The starting design is a 125-residue nanobody modelled against a bacterial plasmid stabilization protein. It lies across a helical face of the target, with CDR2 covering much of that face and CDR3 reaching over to a neighbouring strand.

Target sequence: MNYAFHPEALQEYLDGVSWYAHISPRVAEAFILDAEGAIERILTHPRAWPVLEDDVRRCLLKRFPFAIYYCIEDAAITLYAVMHTSRRPGYWRSRTE

Starting nanobody: QVQLQESGGGLVQAGGSLRLSCAASGGISDLISMGWFRQAPGKEREFVAASFLNYNFAYYADSVRGRFTISRDNAKNTVYLEMNSLKPEDTAVYYCAALSNLSSGFRSARSYDFWGQGTQVTVSS

Predicted starting complex, target first:
Amino acid sequence: MNYAFHPEALQEYLDGVSWYAHISPRVAEAFILDAEGAIERILTHPRAWPVLEDDVRRCLLKRFPFAIYYCIEDAAITLYAVMHTSRRPGYWRSRTE
Amino acid sequence: QVQLQESGGGLVQAGGSLRLSCAASGGISDLISMGWFRQAPGKEREFVAASFLNYNFAYYADSVRGRFTISRDNAKNTVYLEMNSLKPEDTAVYYCAALSNLSSGFRSARSYDFWGQGTQVTVSS
């Protein structure tokens, strides 16, 4: 199963990588691995997480305070947000249109 | 379309150094990362190192960390791989790769849409 980032979700992910790289390269690498692990879990079991709204589902990272919001569209996954868990959900809603 | 041109491979004795270059041309403004993979005979292509083009961050395979350094020259749209303390197990064809669309992770060859022709690095004992 293939996936793609919404452009704004990709930017959020890269901003997260940059933020953790300021702490150290090792922390940024751990963040990347955690995010890739979350994406792998989504691709392996795309319906394992409940629909929250508008067909959007959420998978939490294991080590970092981020969540990946996604939809299943035509047998592919679209990642609509890579969101720090301290933010209020919903700011990404326009991305699903 | 992005085009990648590698150079700098060759034969070197164990403990020696080489510097690989990869010049990018074409529609390079959308690139996220450029990096290096390598393939030894009979093995799958494996990740070596990548540089994030808009960030001061480089990412390395564990087998080369501390020995290899990736760098870039933005004026020339070129990335370099400085390989130090070379070992016979570093012998491989080294491929430059560029990523514009993240679809399988930064270490996965499947995420890289553009590839160079490869340059041979041979480390003799």

Residues are numbered sequentially along each chain, not by an antibody scheme. In CDR2, Phe57 nestles among target Val17, Ala21, Pro25, Ala28, Glu29 and Ile32. The binder's Phe52 and Tyr55 gather around target Leu14, as does its own Ile32 in CDR1, and Tyr55 also hydrogen-bonds to target Gln11. Binder Tyr59 rests against target Glu29, which forms a salt bridge with framework Arg65.

In CDR3, Leu102 lies against target Phe5 and Tyr13, and Phe106 against target Tyr13 and Ile32. Backbone hydrogen bonds link binder Ser104 to target Tyr3 and binder Phe106 to target Glu36. These structures are computer models of the pair, and every outcome below is a prediction drawn from them rather than a measurement.

## Alanine at 104

What does Ser104→Ala do in CDR3? The variant is superior to the starting design by the score. Either residue makes the backbone hydrogen bond to target Tyr3, so the serine hydroxyl is not needed for it, but the contacts do not explain the gain. This variant becomes the current lead.

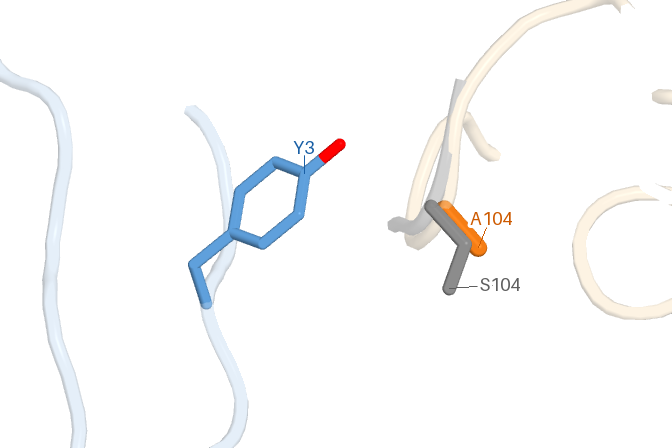
Ser104→Ala beside target Tyr3, with the old side chain in gray, the new one in orange and the target in blue. Dashes in these pictures mark polar contacts in a single prediction; the discussion ignores those that don't recur across predictions.

## Valine, tryptophan and proline

How does Ile32→Val in CDR1 fare alongside Leu102→Trp and Ser103→Pro in CDR3? By the score, the combination is far inferior to the current lead. In the lead, binder Ile32 meets target Leu14, Leu102 fits against target Phe5, Leu10 and Tyr13, and Ser103 grazes target Tyr3. The variant cannot be placed reliably on the target. Tryptophan may be too bulky, or proline may constrain the loop, but their effects cannot be separated.

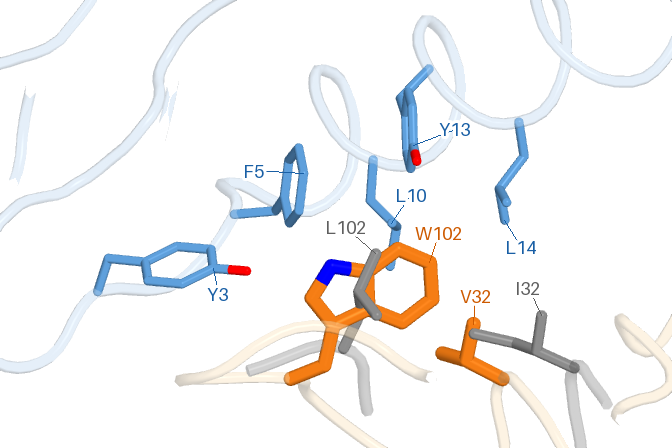
Binder Leu102→Trp and Ile32→Val, with target Tyr3, Phe5, Leu10, Tyr13 and Leu14.

## Smaller side chains in two loops

What happens with Phe57→Val in CDR2, plus Leu102→Ser and Ser103→Ala in CDR3? The result is inferior by the score. Of the broad patch that Phe57 covers, valine keeps only target Ala28, while Ser102 just brushes target Leu10.

Some contacts are gained, including a hydrogen bond between the backbones of binder Ala103 and target Phe5. Others disappear, including the bond from binder Ala104 to target Tyr3. The lost hydrophobic packing probably outweighs the additions, and the lead stands.

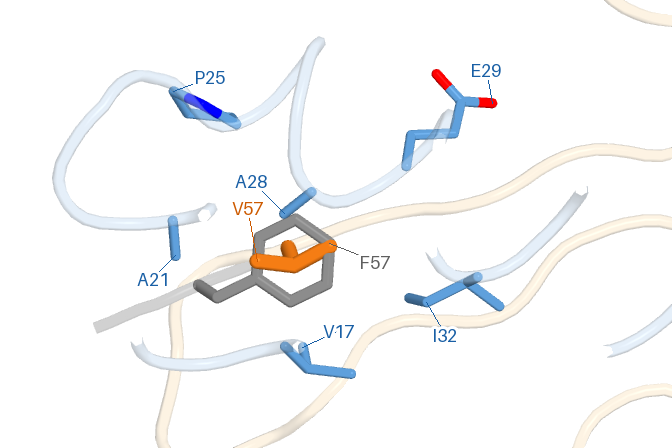
Phe57→Val among target Val17, Ala21, Pro25, Ala28, Glu29 and Ile32.

## Polar residues at 56, 57 and 103

What about Asn56→Ser and Phe57→Thr in CDR2, with Ser103→Glu in CDR3? This variant is far inferior by the score, and its modelled position is uncertain. In the lead, Asn56 and Ser103 only skim target Ala21 and Tyr3, respectively. That makes position 57 the likeliest culprit, since a small, polar threonine is a poor stand-in for a ring on a mostly nonpolar patch.

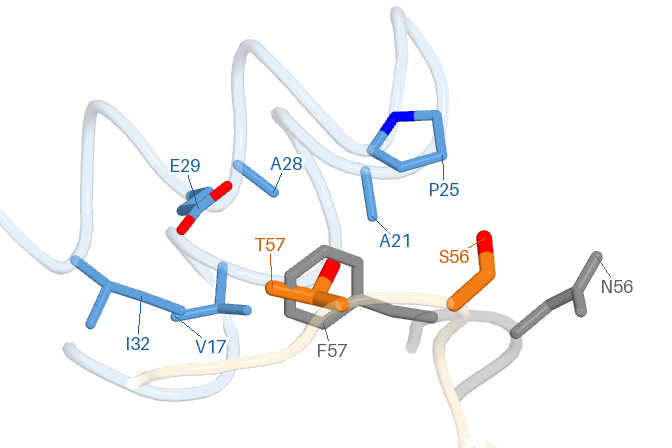
Phe57→Thr and Asn56→Ser, with target residues including Val17, Ala21, Pro25 and Ala28.

## Exchanging three aromatics

How does the binder respond to Phe52→Leu and Tyr59→Gly in CDR2, together with Phe106→Leu in CDR3? It comes out inferior by the score. Leu52 keeps target Val17 and trades target Ile32 for Leu14. Gly59 has no side chain to lay against target Glu29. Leu106 retains target Ile32 and the backbone bond to Glu36 but loses Tyr13, and binder Phe57 slips off target Pro25. Reduced aromatic coverage is a plausible cause, though no single ring can be blamed.

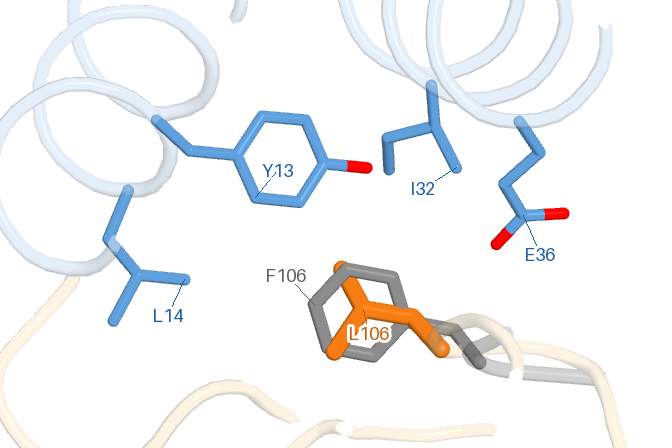
Phe106→Leu with target Tyr13, Leu14, Ile32 and Glu36.

## Threonine at 58

Does Ala58→Thr in CDR2 make a difference? By the score, it is about level with the current lead. Alanine sits at the fringe of target Pro25 and Glu29, and threonine makes no lasting contact, which fits a peripheral position. Binder Phe52 also loses touch with target Ile32 at no evident cost. The lead keeps its alanine.

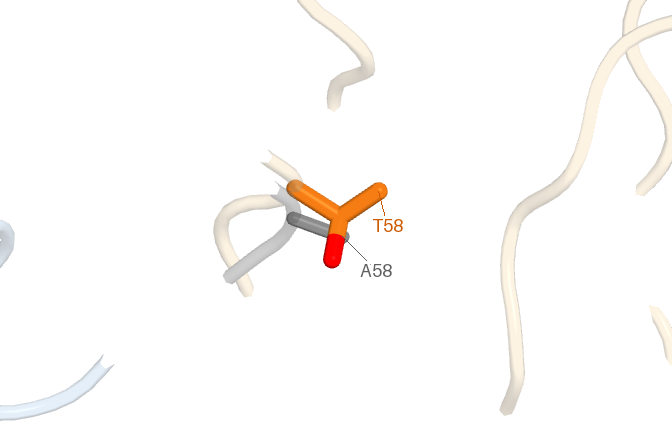
Ala58→Thr, with no target residue near enough to be drawn.

## A lysine and two leucines

What follows from Ser103→Lys, Gly105→Leu and Phe106→Leu, all in CDR3? The variant is far inferior by the score. Lys103 stays on the margin of target Tyr3, Leu105 gains packing against target Glu36 and Ile39, and Leu106 again gives up target Tyr13. Added contact is thus no guarantee of improvement. The missing ring may be responsible, or the loop may need the backbone freedom of glycine.

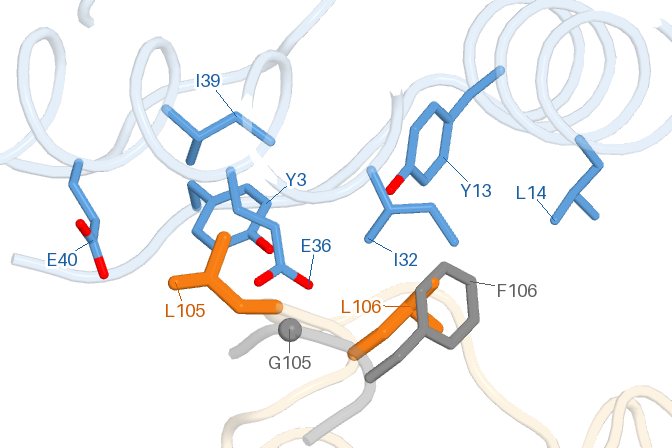
Phe106→Leu and Gly105→Leu, with target residues including Tyr13, Ile32, Glu36 and Ile39.

## Changes at 59, 105 and 107

Where does Tyr59→Ala in CDR2, combined with Gly105→Tyr and Arg107→Lys in CDR3, leave the design? It is far inferior by the score, with no dependable binding geometry. Alanine removes the ring that lies against target Glu29. Tyrosine puts a large side chain where Gly105 only skirts target Tyr3 and Glu36. Either seems more disruptive than the lysine, which preserves the charge of a residue in faint contact with target Leu33.

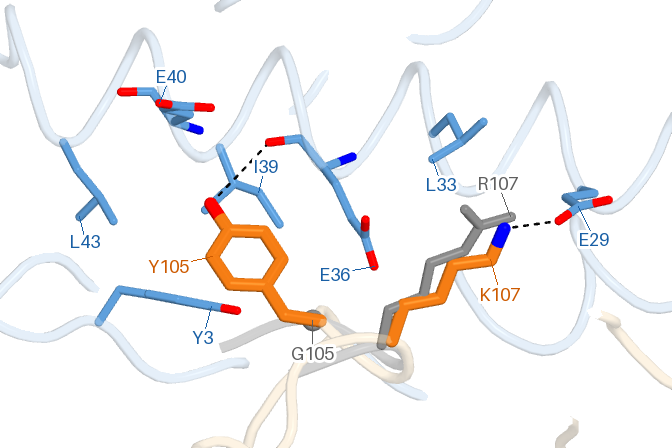
Gly105→Tyr and Arg107→Lys, with target residues including Tyr3, Glu29, Leu33 and Glu36.

## One substitution in each loop

What comes of Ile32→Val in CDR1, Asn56→Glu in CDR2 and Leu102→Ser in CDR3? By the score this is far inferior, and the model does not settle on a placement. Binder Ile32 and Leu102 both shrink, although in the lead they cover target Leu14 and the Phe5, Leu10 and Tyr13 cluster. Position 56, near target Ala21, gains a charge. Serine looks ill suited to that oily cluster, but an earlier variant containing it suffers less, so the accompanying substitutions probably matter too.

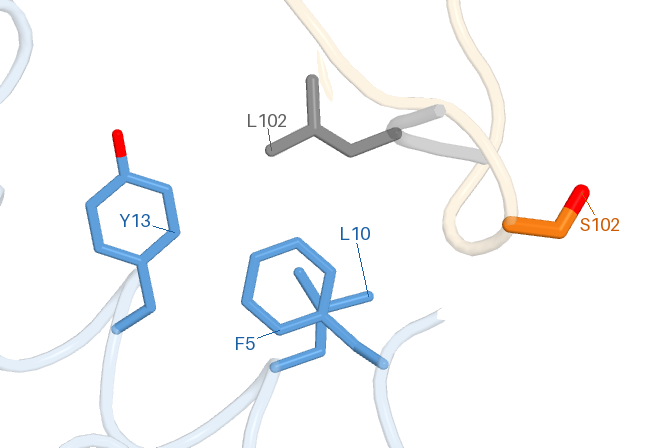
Leu102→Ser with target Phe5, Leu10 and Tyr13, the variant overlaid on the earlier design's pose.

## An aspartate and two threonines

How do Asn56→Asp and Ala58→Thr in CDR2 work with Ser103→Thr in CDR3? Together they are superior by the score. All three remain at the rim, with Asp56 lightly touching target Ala21, Thr58 target Glu29 and Thr103 target Tyr3.

Elsewhere, binder Tyr55 gains a hydrogen bond to target Asp15, while binder Phe52 loses target Ile32. The substitutions may help indirectly by adjusting how the loops sit. None can take individual credit, and Ala58→Thr alone is roughly neutral. All three join Ala104 in the current lead.

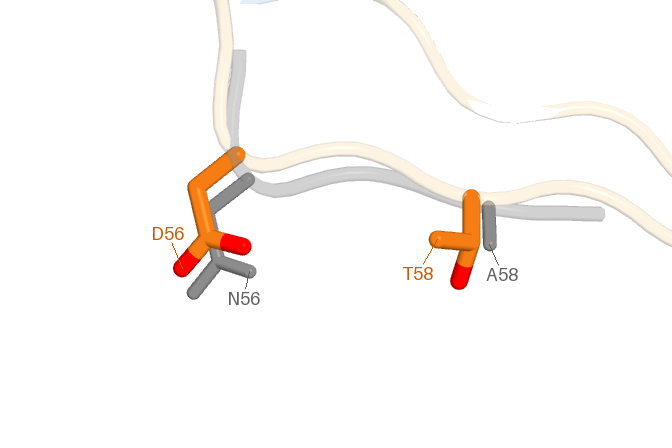
Ala58→Thr and Asn56→Asp, with no target residue close enough to show.

## Asparagine at 106

What is the effect of Phe106→Asn alone in CDR3? The variant is far inferior to the new lead by the score. There, Phe106 lies against target Tyr13, Leu14 and Ile32 and makes its backbone bond to Glu36. With asparagine, no trustworthy arrangement emerges. A small polar amide presumably cannot replace a ring on this hydrophobic surface.

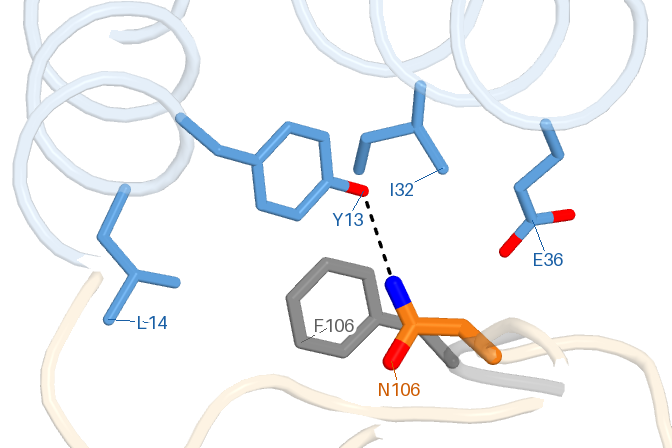
Phe106→Asn beside target Tyr13, Leu14, Ile32 and Glu36.

## Valine at 106

And what of Phe106→Val at the same CDR3 position? This too is far inferior by the score, with an equally uncertain placement. Valine is nonpolar, but it is short and branches next to the backbone. Spanning target Tyr13, Leu14 and Ile32 appears to take the reach and flat shape of phenylalanine as well as its hydrophobicity.

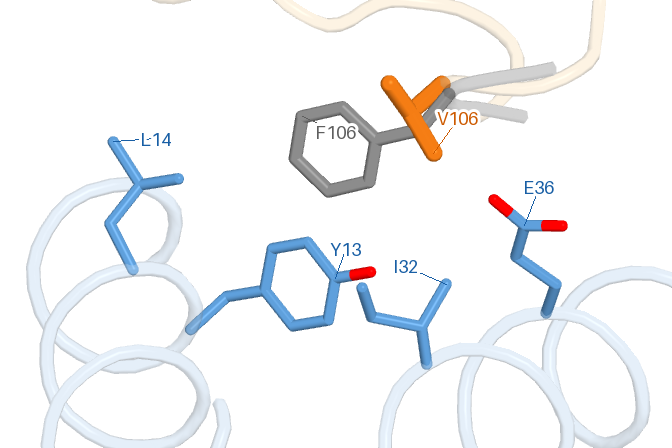
Phe106→Val beside target Tyr13, Leu14, Ile32 and Glu36.

## Resizing 55, 57 and 105

How do Tyr55→Ala and Phe57→Trp in CDR2 combine with Gly105→Leu in CDR3? By the score, they are far inferior, and the modelled complex is too doubtful to read contacts from. Alanine cannot make the hydrogen bonds from Tyr55 to target Gln11 and Asp15, and it offers little to target Leu14 and Ser18. The other substitutions add bulk over the patch around target Ala28 and beside target Glu36. Any of them could contribute.

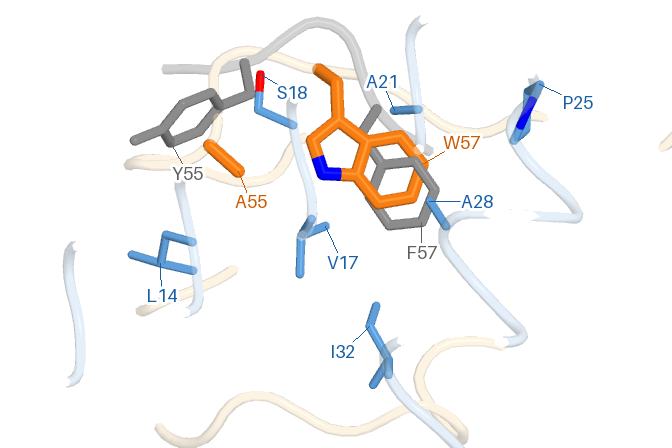
Phe57→Trp and Tyr55→Ala, with target residues including Leu14, Val17, Ser18 and Ala28.

## Tyrosine at 107

What does Arg107→Tyr do in CDR3? This variant is far superior by the score. In the lead it is made from, Arg107 forms a salt bridge with target Glu29. Tyrosine gives that up and makes only glancing contact with target Glu29, Ile32, Leu33 and Glu36, while binder Gly105 gains a backbone hydrogen bond to target Tyr3.

Because it is the sole substitution, Tyr107 earns the credit, though its own light contacts hardly explain so large a gain. It may seat CDR3 better against the target's strand. It is carried into the current lead.

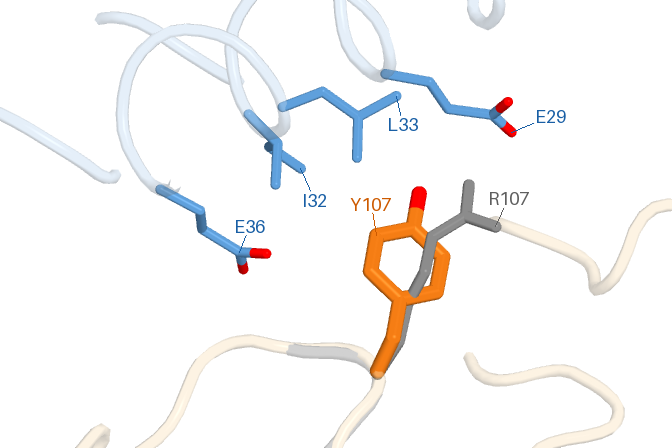
Arg107→Tyr with target Glu29, Ile32, Leu33 and Glu36.

## Tryptophan at 57

How does Phe57→Trp in CDR2 fare by itself? It is far inferior by the score. Tryptophan still reaches target Val17, Ala21, Pro25, Ala28 and Ile32, but neither it nor binder Tyr59 now rests against target Glu29. Binder Asp62 also ends up near that glutamate, pairing like charges. The larger ring seems to unsettle its surroundings even while covering the same nonpolar patch.

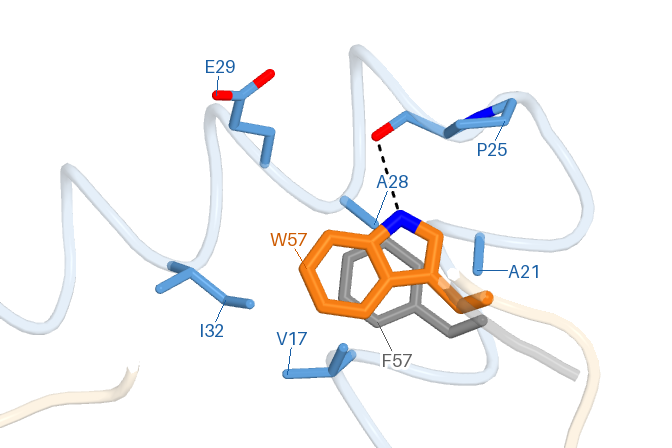
Phe57→Trp among target Val17, Ala21, Pro25, Ala28, Glu29 and Ile32.

## Aspartate at 105

What happens with Gly105→Asp in CDR3? By the score the variant is far inferior, and it has no reliable position on the target. In the lead, glycine makes a backbone hydrogen bond to target Tyr3. Since every variant with leucine or tyrosine here also does badly, the loop may have trouble accommodating a side chain at all. Aspartate could additionally be repelled by target Glu36.

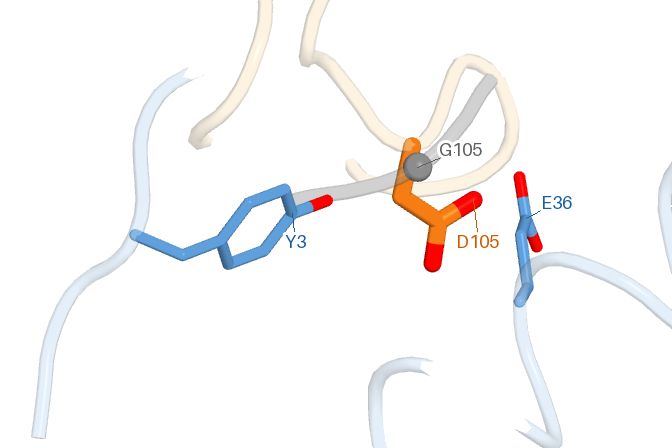
Gly105→Asp with target Tyr3 and Glu36, the variant overlaid on the earlier design's pose.

## What the target asks of a binder

The best design overall carries Asn56→Asp, Ala58→Thr, Ser103→Thr, Ser104→Ala and Arg107→Tyr. It is far superior to the starting design by the score, and its interface is predicted with confidence.

Final nanobody: QVQLQESGGGLVQAGGSLRLSCAASGGISDLISMGWFRQAPGKEREFVAASFLNYDFTYYADSVRGRFTISRDNAKNTVYLEMNSLKPEDTAVYYCAALSNLTAGFYSARSYDFWGQGTQVTVSS

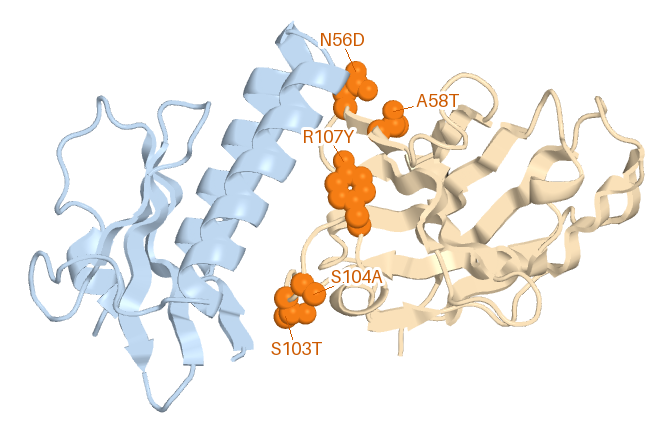
The whole final complex, with the target in pale blue, the binder in pale orange and the side chains that differ from the start as orange spheres.

The predictions favor a binder that covers the target's nonpolar helical face with closely fitted rings. The evidence is strongest for phenylalanine at binder positions 57 and 106: every variant that replaces either is inferior, including those with only tryptophan at 57 or only valine or asparagine at 106. Leu102 against target Phe5, Leu10 and Tyr13 also looks worth keeping, as does Tyr55 with its hydrogen bonds to target Gln11 and Asp15. The case for these two, and for binder Ile32, Phe52 and Tyr59, rests on combined substitutions.

Beside the target's strand, the models favor alanine at binder position 104 and glycine at 105, both making backbone hydrogen bonds to target Tyr3. The room for improvement appears to lie around the core, with tyrosine at 107 and with Asp56, Thr58 and Thr103 as a set. The predictions argue against shrinking the hydrophobic anchors or making them polar, enlarging the ring at 57 or adding a side chain at 105, and they suggest caution with negative charge near target Glu29 and Glu36.